Minibinder variants against a Roadblock/LAMTOR2 domain protein

The target is a Roadblock/LAMTOR2 domain-containing protein from bacteria of the candidate phyla. Its binding site combines an exposed β-strand edge with the face of a neighbouring helix, and the binder is a 94-residue miniprotein.

Target sequence: MKVEEVTKIPKVLGAGLATDDGFVIESQFTVGYDSEKFASMAAQIVNRIKKSLNIEKTTSILYTSNSVFFIKNTEEGIFFVICQKDANLGLVKINIDKST

Starting binder: DPNDERMVVVVFQDAPDPEFKKEIVIWFFVFNHETGILRQATDRLIRLPSKYDDPSVNAAVEIKPKYAYILFDGRLYRLDLDTYDLEFLADYSN

The two are predicted to dock like this:
């Protein structure tokens, strides 16, 4: 299970797979995290980027003052991962690429 | 708005300029945690090209209250989070 494998990485708070419309297909999140909200956010970002850059697939990293989000448009849907700022971002990215 | 969260979004894509292989496009969004609505903070985009196939491995971003610091393709930049101006600081590539 791609979602489960990524969540085993230290300081990953959750991961999910969503439809292009932002509905959760699969998710595994730390208690208190709203996977449906973050799936919707990921879809909004992907759709905005795809239209503006005229591309079918996108890979992005969102940086905030609190956390880091990885978002990748895959054949199975929109894969998204939320981690702490001090997570090993290179390791997370490599594992996302292996799993998708 | 206390529910707003500022986001610096780095998009990895193939470079449209044939001299380069990849580029990052830097976007600025605000996400409201109460409404779930995402809005673009500015229509300004920043594009940084790379001659390497996997520039995402070399991209690192650190966000401070006024600035974001971006290390990409061995080059360091400072992004002003109020004006969205990008300043080149150093080149560590060799």
């Amino acid at each position: 299970m791609k979602v489960e494998e990524v969540t085993k990485i230290p300081k990953v708070l959750g991961a999910g797979l969503a439809t292009d419309d932002g509905f959760v297909i699969e998710s595994q999140f730390t208690v208190g995290y709203d996977s449906e909200k973050f799936a919707s956010m990921a879809a909004q970002i992907v759709n905005r980027i795809k239209k503006s850059l005229n591309i079918e697939k996108t890979t992005s990293i969102l940086y905030t003052s609190n956390s880091v989000f990885f978002i990748k448009n895959t054949e199975e849907g929109i894969f998204f991962v939320i981690c702490q700022k001090d997570a090993n971002l290179g390791l997370v990215k490599i594992n996302i690429d292996k799993s998708t | 708005d206390p529910n707003d969260e500022r986001m610096v979004v780095v998009v990895f894509q193939d470079a449209p300029d044939p001299e380069f292989k990849k580029e990052i496009v830097i976007w600025f969004f605000v996400f409201n945690h109460e409404t779930g609505i995402l809005r673009q903070a500015t229509d300004r985009l920043i594009r940084l090209p790379s001659k390497y196939d996997d520039p995402s491995v070399n991209a690192a971003v650190e966000i401070k209250p006024k600035y974001a610091y971006i290390l990409f393709d061995g080059r360091l930049y400072r992004l002003d989070l109020d004006t969205y101006d990008l300043e080149f600081l150093a080149d560590y590539s060799n």

All structures here are models, and every effect on binding is computed rather than measured.

At the start, binder strand 1 pairs with the target's edge strand, with backbone hydrogen bonds from V8, V10 and F12 to target Y63, I61 and T59, respectively. Binder strands 2 and 3 cover the target helix from K37 to L53, strand 5 lies against target Y63, and a loop reaches target K93. Each variant is made from, and compared with, the best design so far, which we call the parent.

1. If you make R39Y in strand 3 of this binder, predicted binding to the target stays put. The arginine only grazes target R48, and so does the tyrosine. Removing a positive charge near another might sound helpful, but this position seems too peripheral for it to matter, and R39 stays.

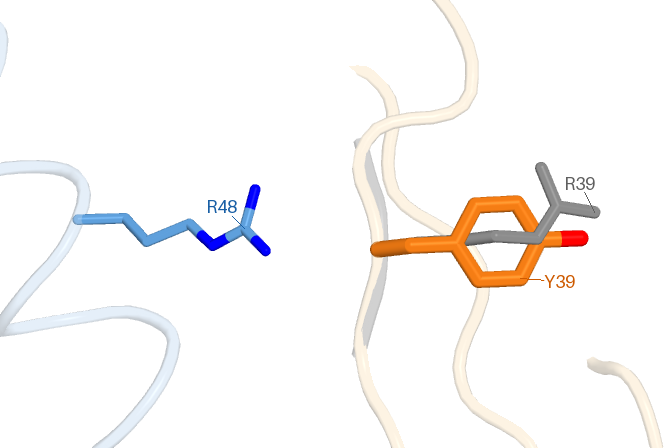
R39Y beside target R48, with the old side chain in gray, the new one in orange and the target residue in blue. Here and below, any dashes link polar atoms that lie close in one sampled model; the text counts only contacts that most of the models share.

2. The V8Y variant, in strand 1, looks like a far worse binder than the parent in the prediction. V8 pairs through its backbone with target Y63, whereas with tyrosine the binder cannot be placed reliably on the target. A large, rigid ring may disturb the strand pairing or the binder's own packing, although there is no trustworthy complex in which to check. Valine is retained.

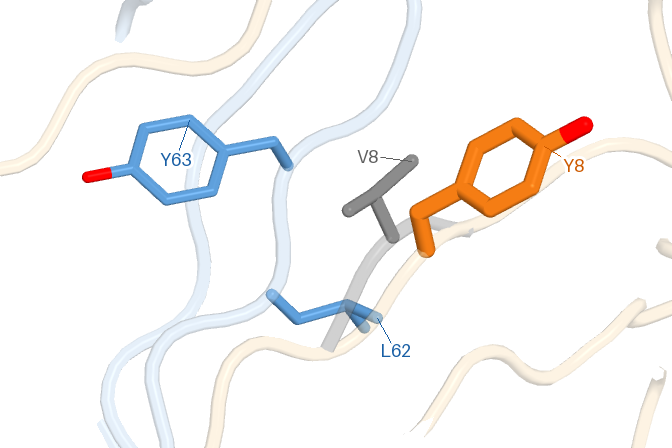
V8Y with target L62 and Y63.

3. The S56A variant is expected to bind on par with the parent. The loop serine's hydrogen bond to target K93 gives way to a simple packing contact from alanine, while binder D54 gains a salt bridge to the same lysine. The changes may offset each other, or the hydrogen bond may be worth little. The parent is unchanged.

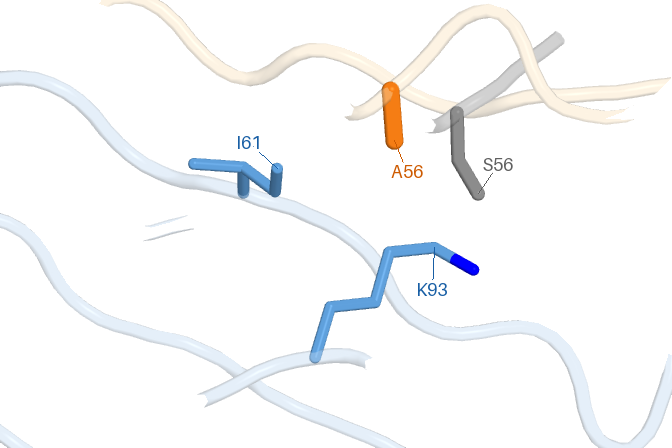
S56A with target I61 and K93.

4. Make Q40E in strand 3, and computed binding holds level. The glutamine hardly reaches target R48, while glutamate forms a salt bridge with it. Binder V11 and V25 also meet target L53, and binder E62 pairs with target K85, but F12 loses its backbone hydrogen bond to target T59. Exposed ion pairs often barely repay the cost of shedding water, which may apply here. Q40 stays.

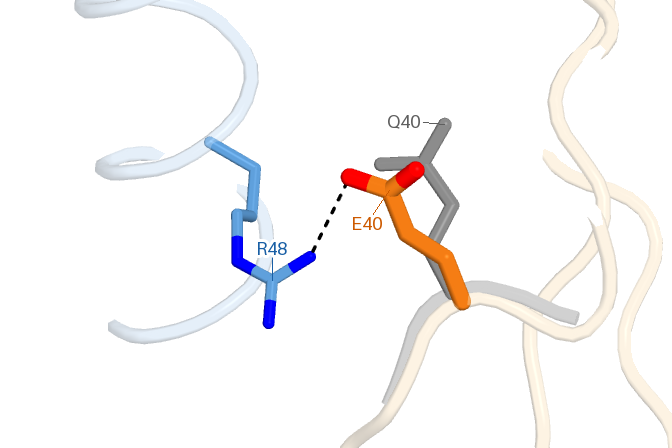
Q40E with target R48.

5. The H33K variant is modelled as a worse binder than the parent and is set aside. The loop histidine hydrogen-bonds to target K37, and the lysine does so through its backbone, putting a positive residue next to another. Repulsion is therefore a plausible cause. New contacts from binder V11 and V25 to target L53, and from binder Q13 to target I55, do not compensate. F12 again loses its bond to target T59, but Q40E shares that loss without a net penalty.

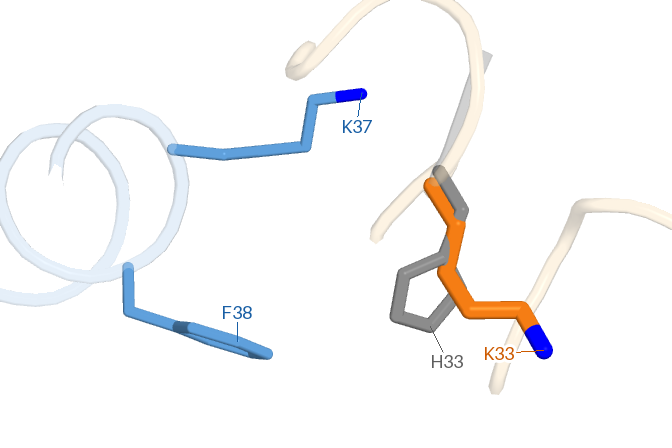
H33K with target K37 and F38.

6. The L38A variant is predicted to bind more strongly than the parent, and it becomes the new parent. In strand 3, leucine rests against target Q44 and I45 and makes a backbone hydrogen bond to Q44. Alanine keeps the interactions with Q44, while binder F29 moves into contact with I45 and binder D54 gains a salt bridge to target K93. The smaller side chain probably lets the sheet settle more comfortably against the helix.

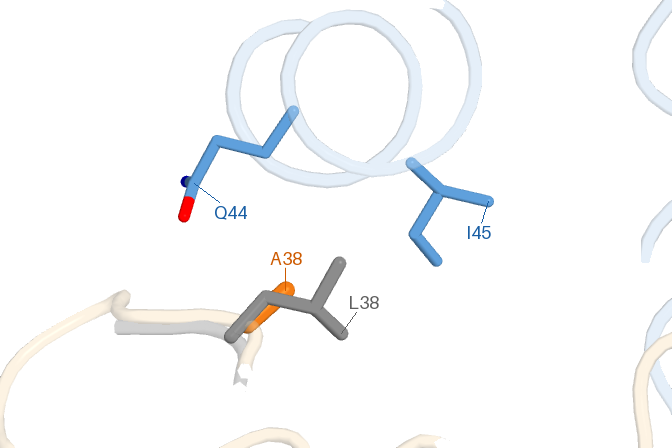
L38A with target Q44 and I45.

7. If you make R47W in strand 4, predicted binding falls sharply. The arginine has only a glancing contact with target L53, yet the tryptophan variant yields no dependable model of the complex. The contacts do not explain so large a loss. Replacing a flexible, charged residue with a bulky aromatic one might upset the binder itself, and R47 is kept.

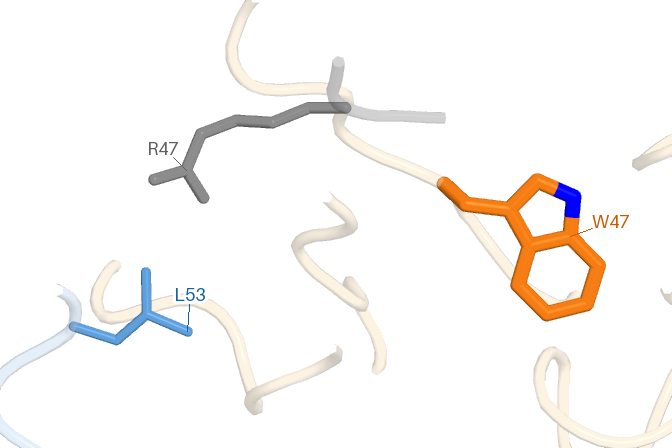
R47W with target L53, the variant superimposed on the parent's pose.

8. The F31W variant, in strand 2, looks neither better nor worse than the parent as a predicted binder. Phenylalanine lies against target K37 and M41, and tryptophan extends this to target F38. Binder H33 adds packing against K37, while binder M7 shifts from target M41 to I45. The larger ring seems to rearrange a patch that is already adequately covered, and it is not carried forward.

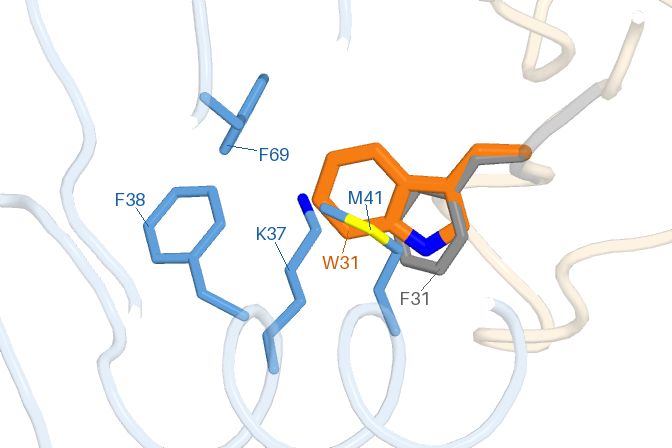
F31W with target K37, F38, M41 and F69.

9. The S56W variant is expected to match the parent in binding. Serine both hydrogen-bonds to and leans on target K93, whereas tryptophan gives that up and merely brushes target G90. Together with the alanine result, this suggests that the interface depends little on the serine hydroxyl. The parent stands.

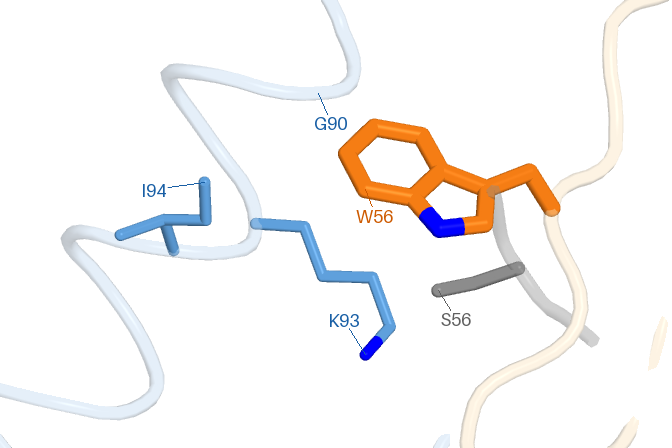
S56W with target G90, K93 and I94.

10. Put F12Y into strand 1, and modelled binding is essentially unchanged. Either residue pairs through its backbone with target T59 and sets its side chain against target I61. The added hydroxyl finds no partner on the target, so the two rings appear to do the same job. F12 remains.

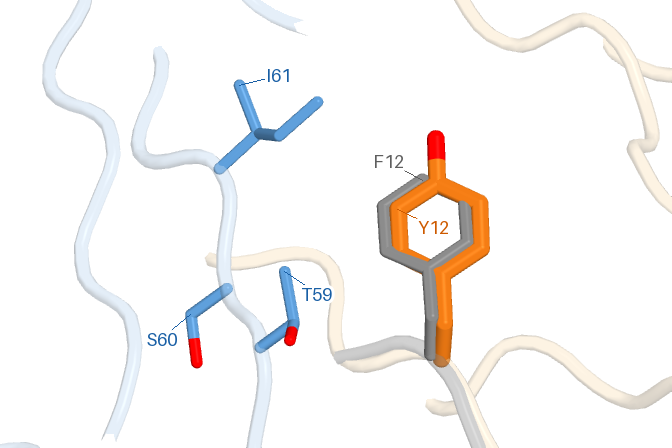
F12Y with target T59, S60 and I61.

11. The A59L variant looks like a better binder than the parent in the calculation. From strand 5, alanine scarcely reaches target Y63, but leucine lies against it, joining binder V10, V61 and I63 around the tyrosine. The likely benefit is fuller burial of the aromatic ring by a hydrophobic side chain long enough to span the gap. A59L is carried forward with L38A.

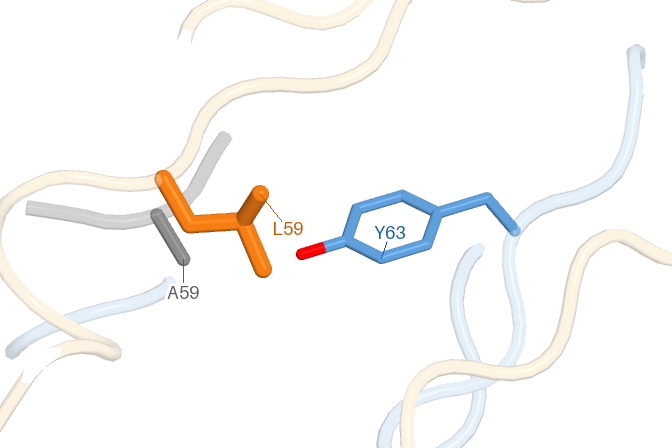
A59L with target Y63.

12. The M7L variant is predicted to bind about as well as the parent. This strand 1 methionine touches target M41 and T64, and the shorter, branched leucine keeps T64 but exchanges M41 for target L62. Binder E62 gains a salt bridge to target K85, and binder E5 loses its hydrogen bond to target N66. It looks like an even trade, and M7 stays.

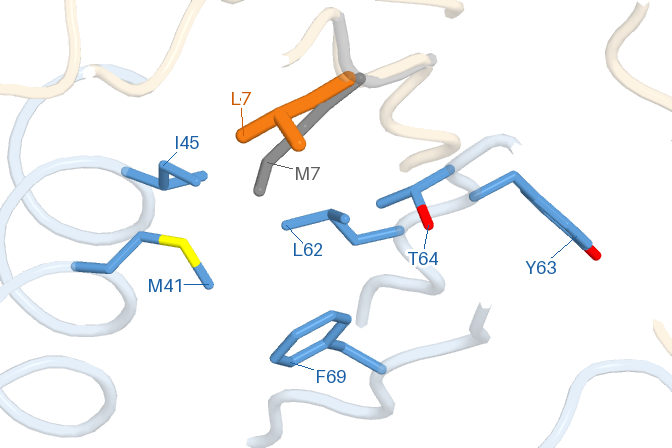
M7L with target M41, I45, L62, Y63, T64 and F69.

13. If you make H33Y, computed binding stays where it is, as does the parent. The histidine's hydrogen bond to target K37 is replaced by one from the backbone, the tyrosine rests on target F38, and binder E5 loses its bond to target N66. Lysine makes the same kind of backbone bond and fares worse, which points to its charge, or its lack of a ring, as the problem in this loop.

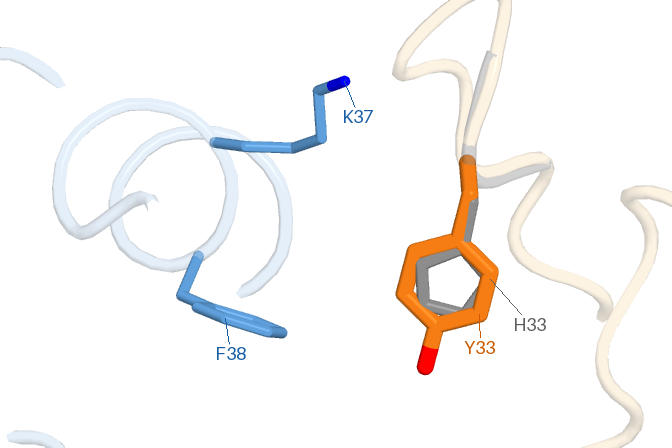
H33Y with target K37 and F38.

14. The W27M variant is modelled as a better binder than the parent, and the mutation joins L38A and A59L. In strand 2, tryptophan spreads over target I49, S52 and L53. Methionine touches only I49, but binder V11 and V25 now close in on L53. A slimmer, flexible side chain may allow a snugger fit to the helix. Those valine contacts also appear with Q40E and H33K, so they alone do not guarantee a gain.

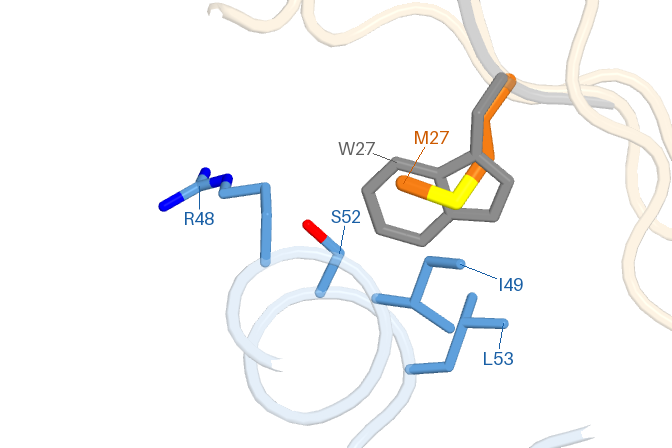
W27M with target R48, I49, S52 and L53.

15. The V8L variant is expected to bind comparably to the parent and is not adopted. Leucine preserves the backbone hydrogen bond to target Y63. Binder V9 picks up target I45, and binder D54 no longer sits close to the similarly charged target D97. Although the parent has changed since V8Y, the comparison suggests that this position has room for a somewhat larger aliphatic group but not for a tyrosine ring.

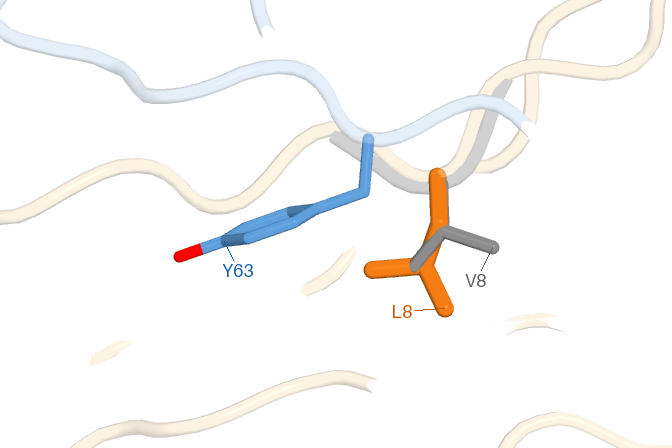
V8L with target Y63.

16. Make I63L in strand 5, and predicted binding holds steady. Isoleucine spans target Y63, T64 and S65, while leucine retains only T64, and binder L59 also loses touch with Y63. Given the earlier gain from A59L one might anticipate a penalty, and the contacts do not account for its absence. Isoleucine is retained.

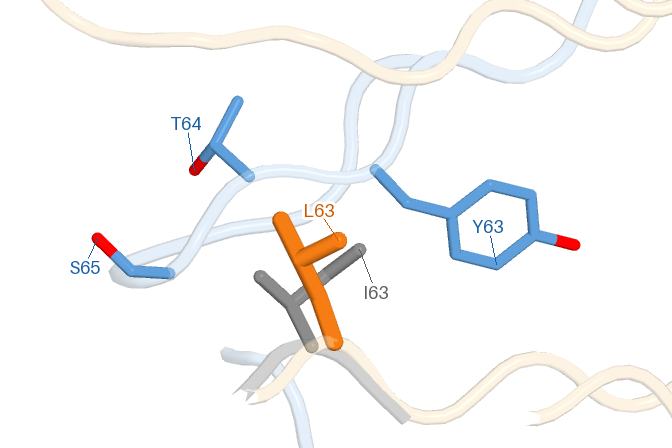
I63L with target Y63, T64 and S65.

17. The I37Y variant looks like neither a better nor a worse binder than the parent in the model. Both residues only skim target Q44. Side chains alternate sides along a strand, so with neighbouring binder A38 facing the helix, this strand 3 position probably points mostly away. I37 stays.

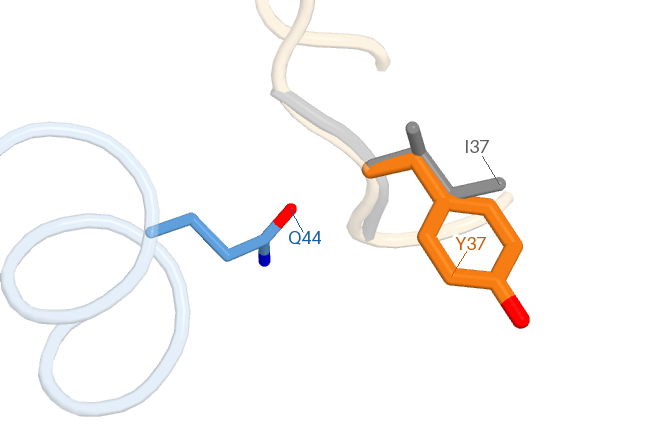
I37Y with target Q44.

18. The S56D variant is predicted to bind on par with the parent. In this parent the serine simply rests against target K93. Aspartate keeps that contact and adds a salt bridge, and the close approach of binder D54 to target D97 disappears. The charges look better matched, but like alanine and tryptophan, aspartate leaves the ranking alone, perhaps because the loop is well solvated. S56 is kept.

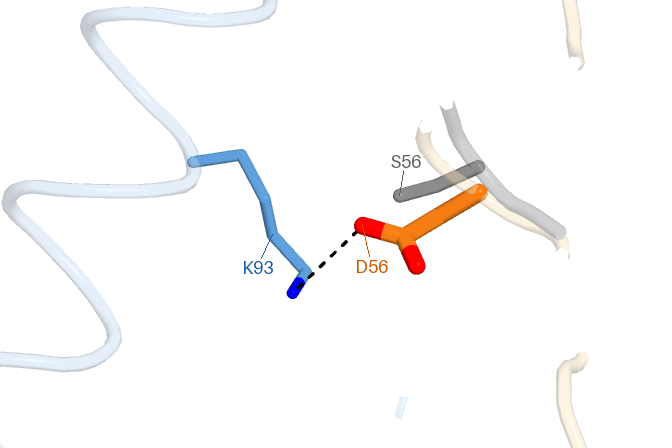
S56D with target K93.

19. If you make V11I in strand 1, computed binding stays put. Valine and isoleucine both sit against target I49 and L53, and binder M27 gains a contact with target S52. Both are β-branched hydrophobic residues suited to a strand, and the extra carbon seems to fit without adding much. V11 remains.

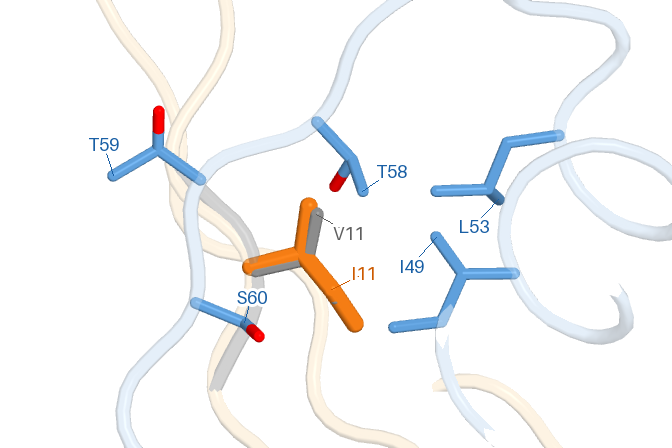
V11I with target I49, L53, T58, T59 and S60.

The best design overall is variant 14, which carries L38A, A59L and W27M. Its predicted binding is far better than that of the starting design, and its interface is modelled with confidence.

Final binder: DPNDERMVVVVFQDAPDPEFKKEIVIMFFVFNHETGIARQATDRLIRLPSKYDDPSVNLAVEIKPKYAYILFDGRLYRLDLDTYDLEFLADYSN

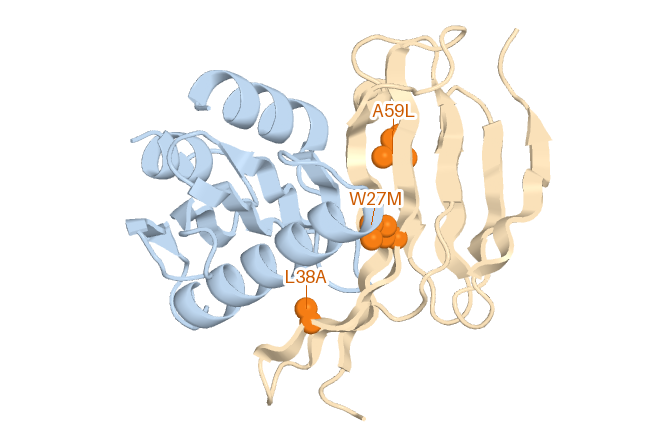
The whole final complex, with the target in pale blue, the binder in pale orange and the side chains that differ from the start as orange spheres.

For this target, the predictions favor a binder that extends the target's sheet and lays a close-fitting hydrophobic face over the adjacent helix. The backbones of binder V8, V10 and F12 supply the strand pairing. Valine or leucine suits position 8, valine or isoleucine position 11, and phenylalanine or tyrosine position 12. Around target Y63, they favor an aliphatic cluster of binder V10, L59, V61 and I63, with leucine preferred to alanine at 59.

Against the helix, they favor less bulk at binder positions 38 and 27: alanine opposite target Q44 and I45, and methionine opposite target I49. Binder V11 and V25 then cover target L53, and the rings of binder F29 and F31 cover the helix from target R48 back to K37. Added salt bridges from binder positions 40 and 56 bring no predicted gain, nor do tyrosines at 37 and 39. The substitutions to avoid are lysine at binder position 33, beside target K37, and above all tyrosine at binder position 8 and tryptophan at 47.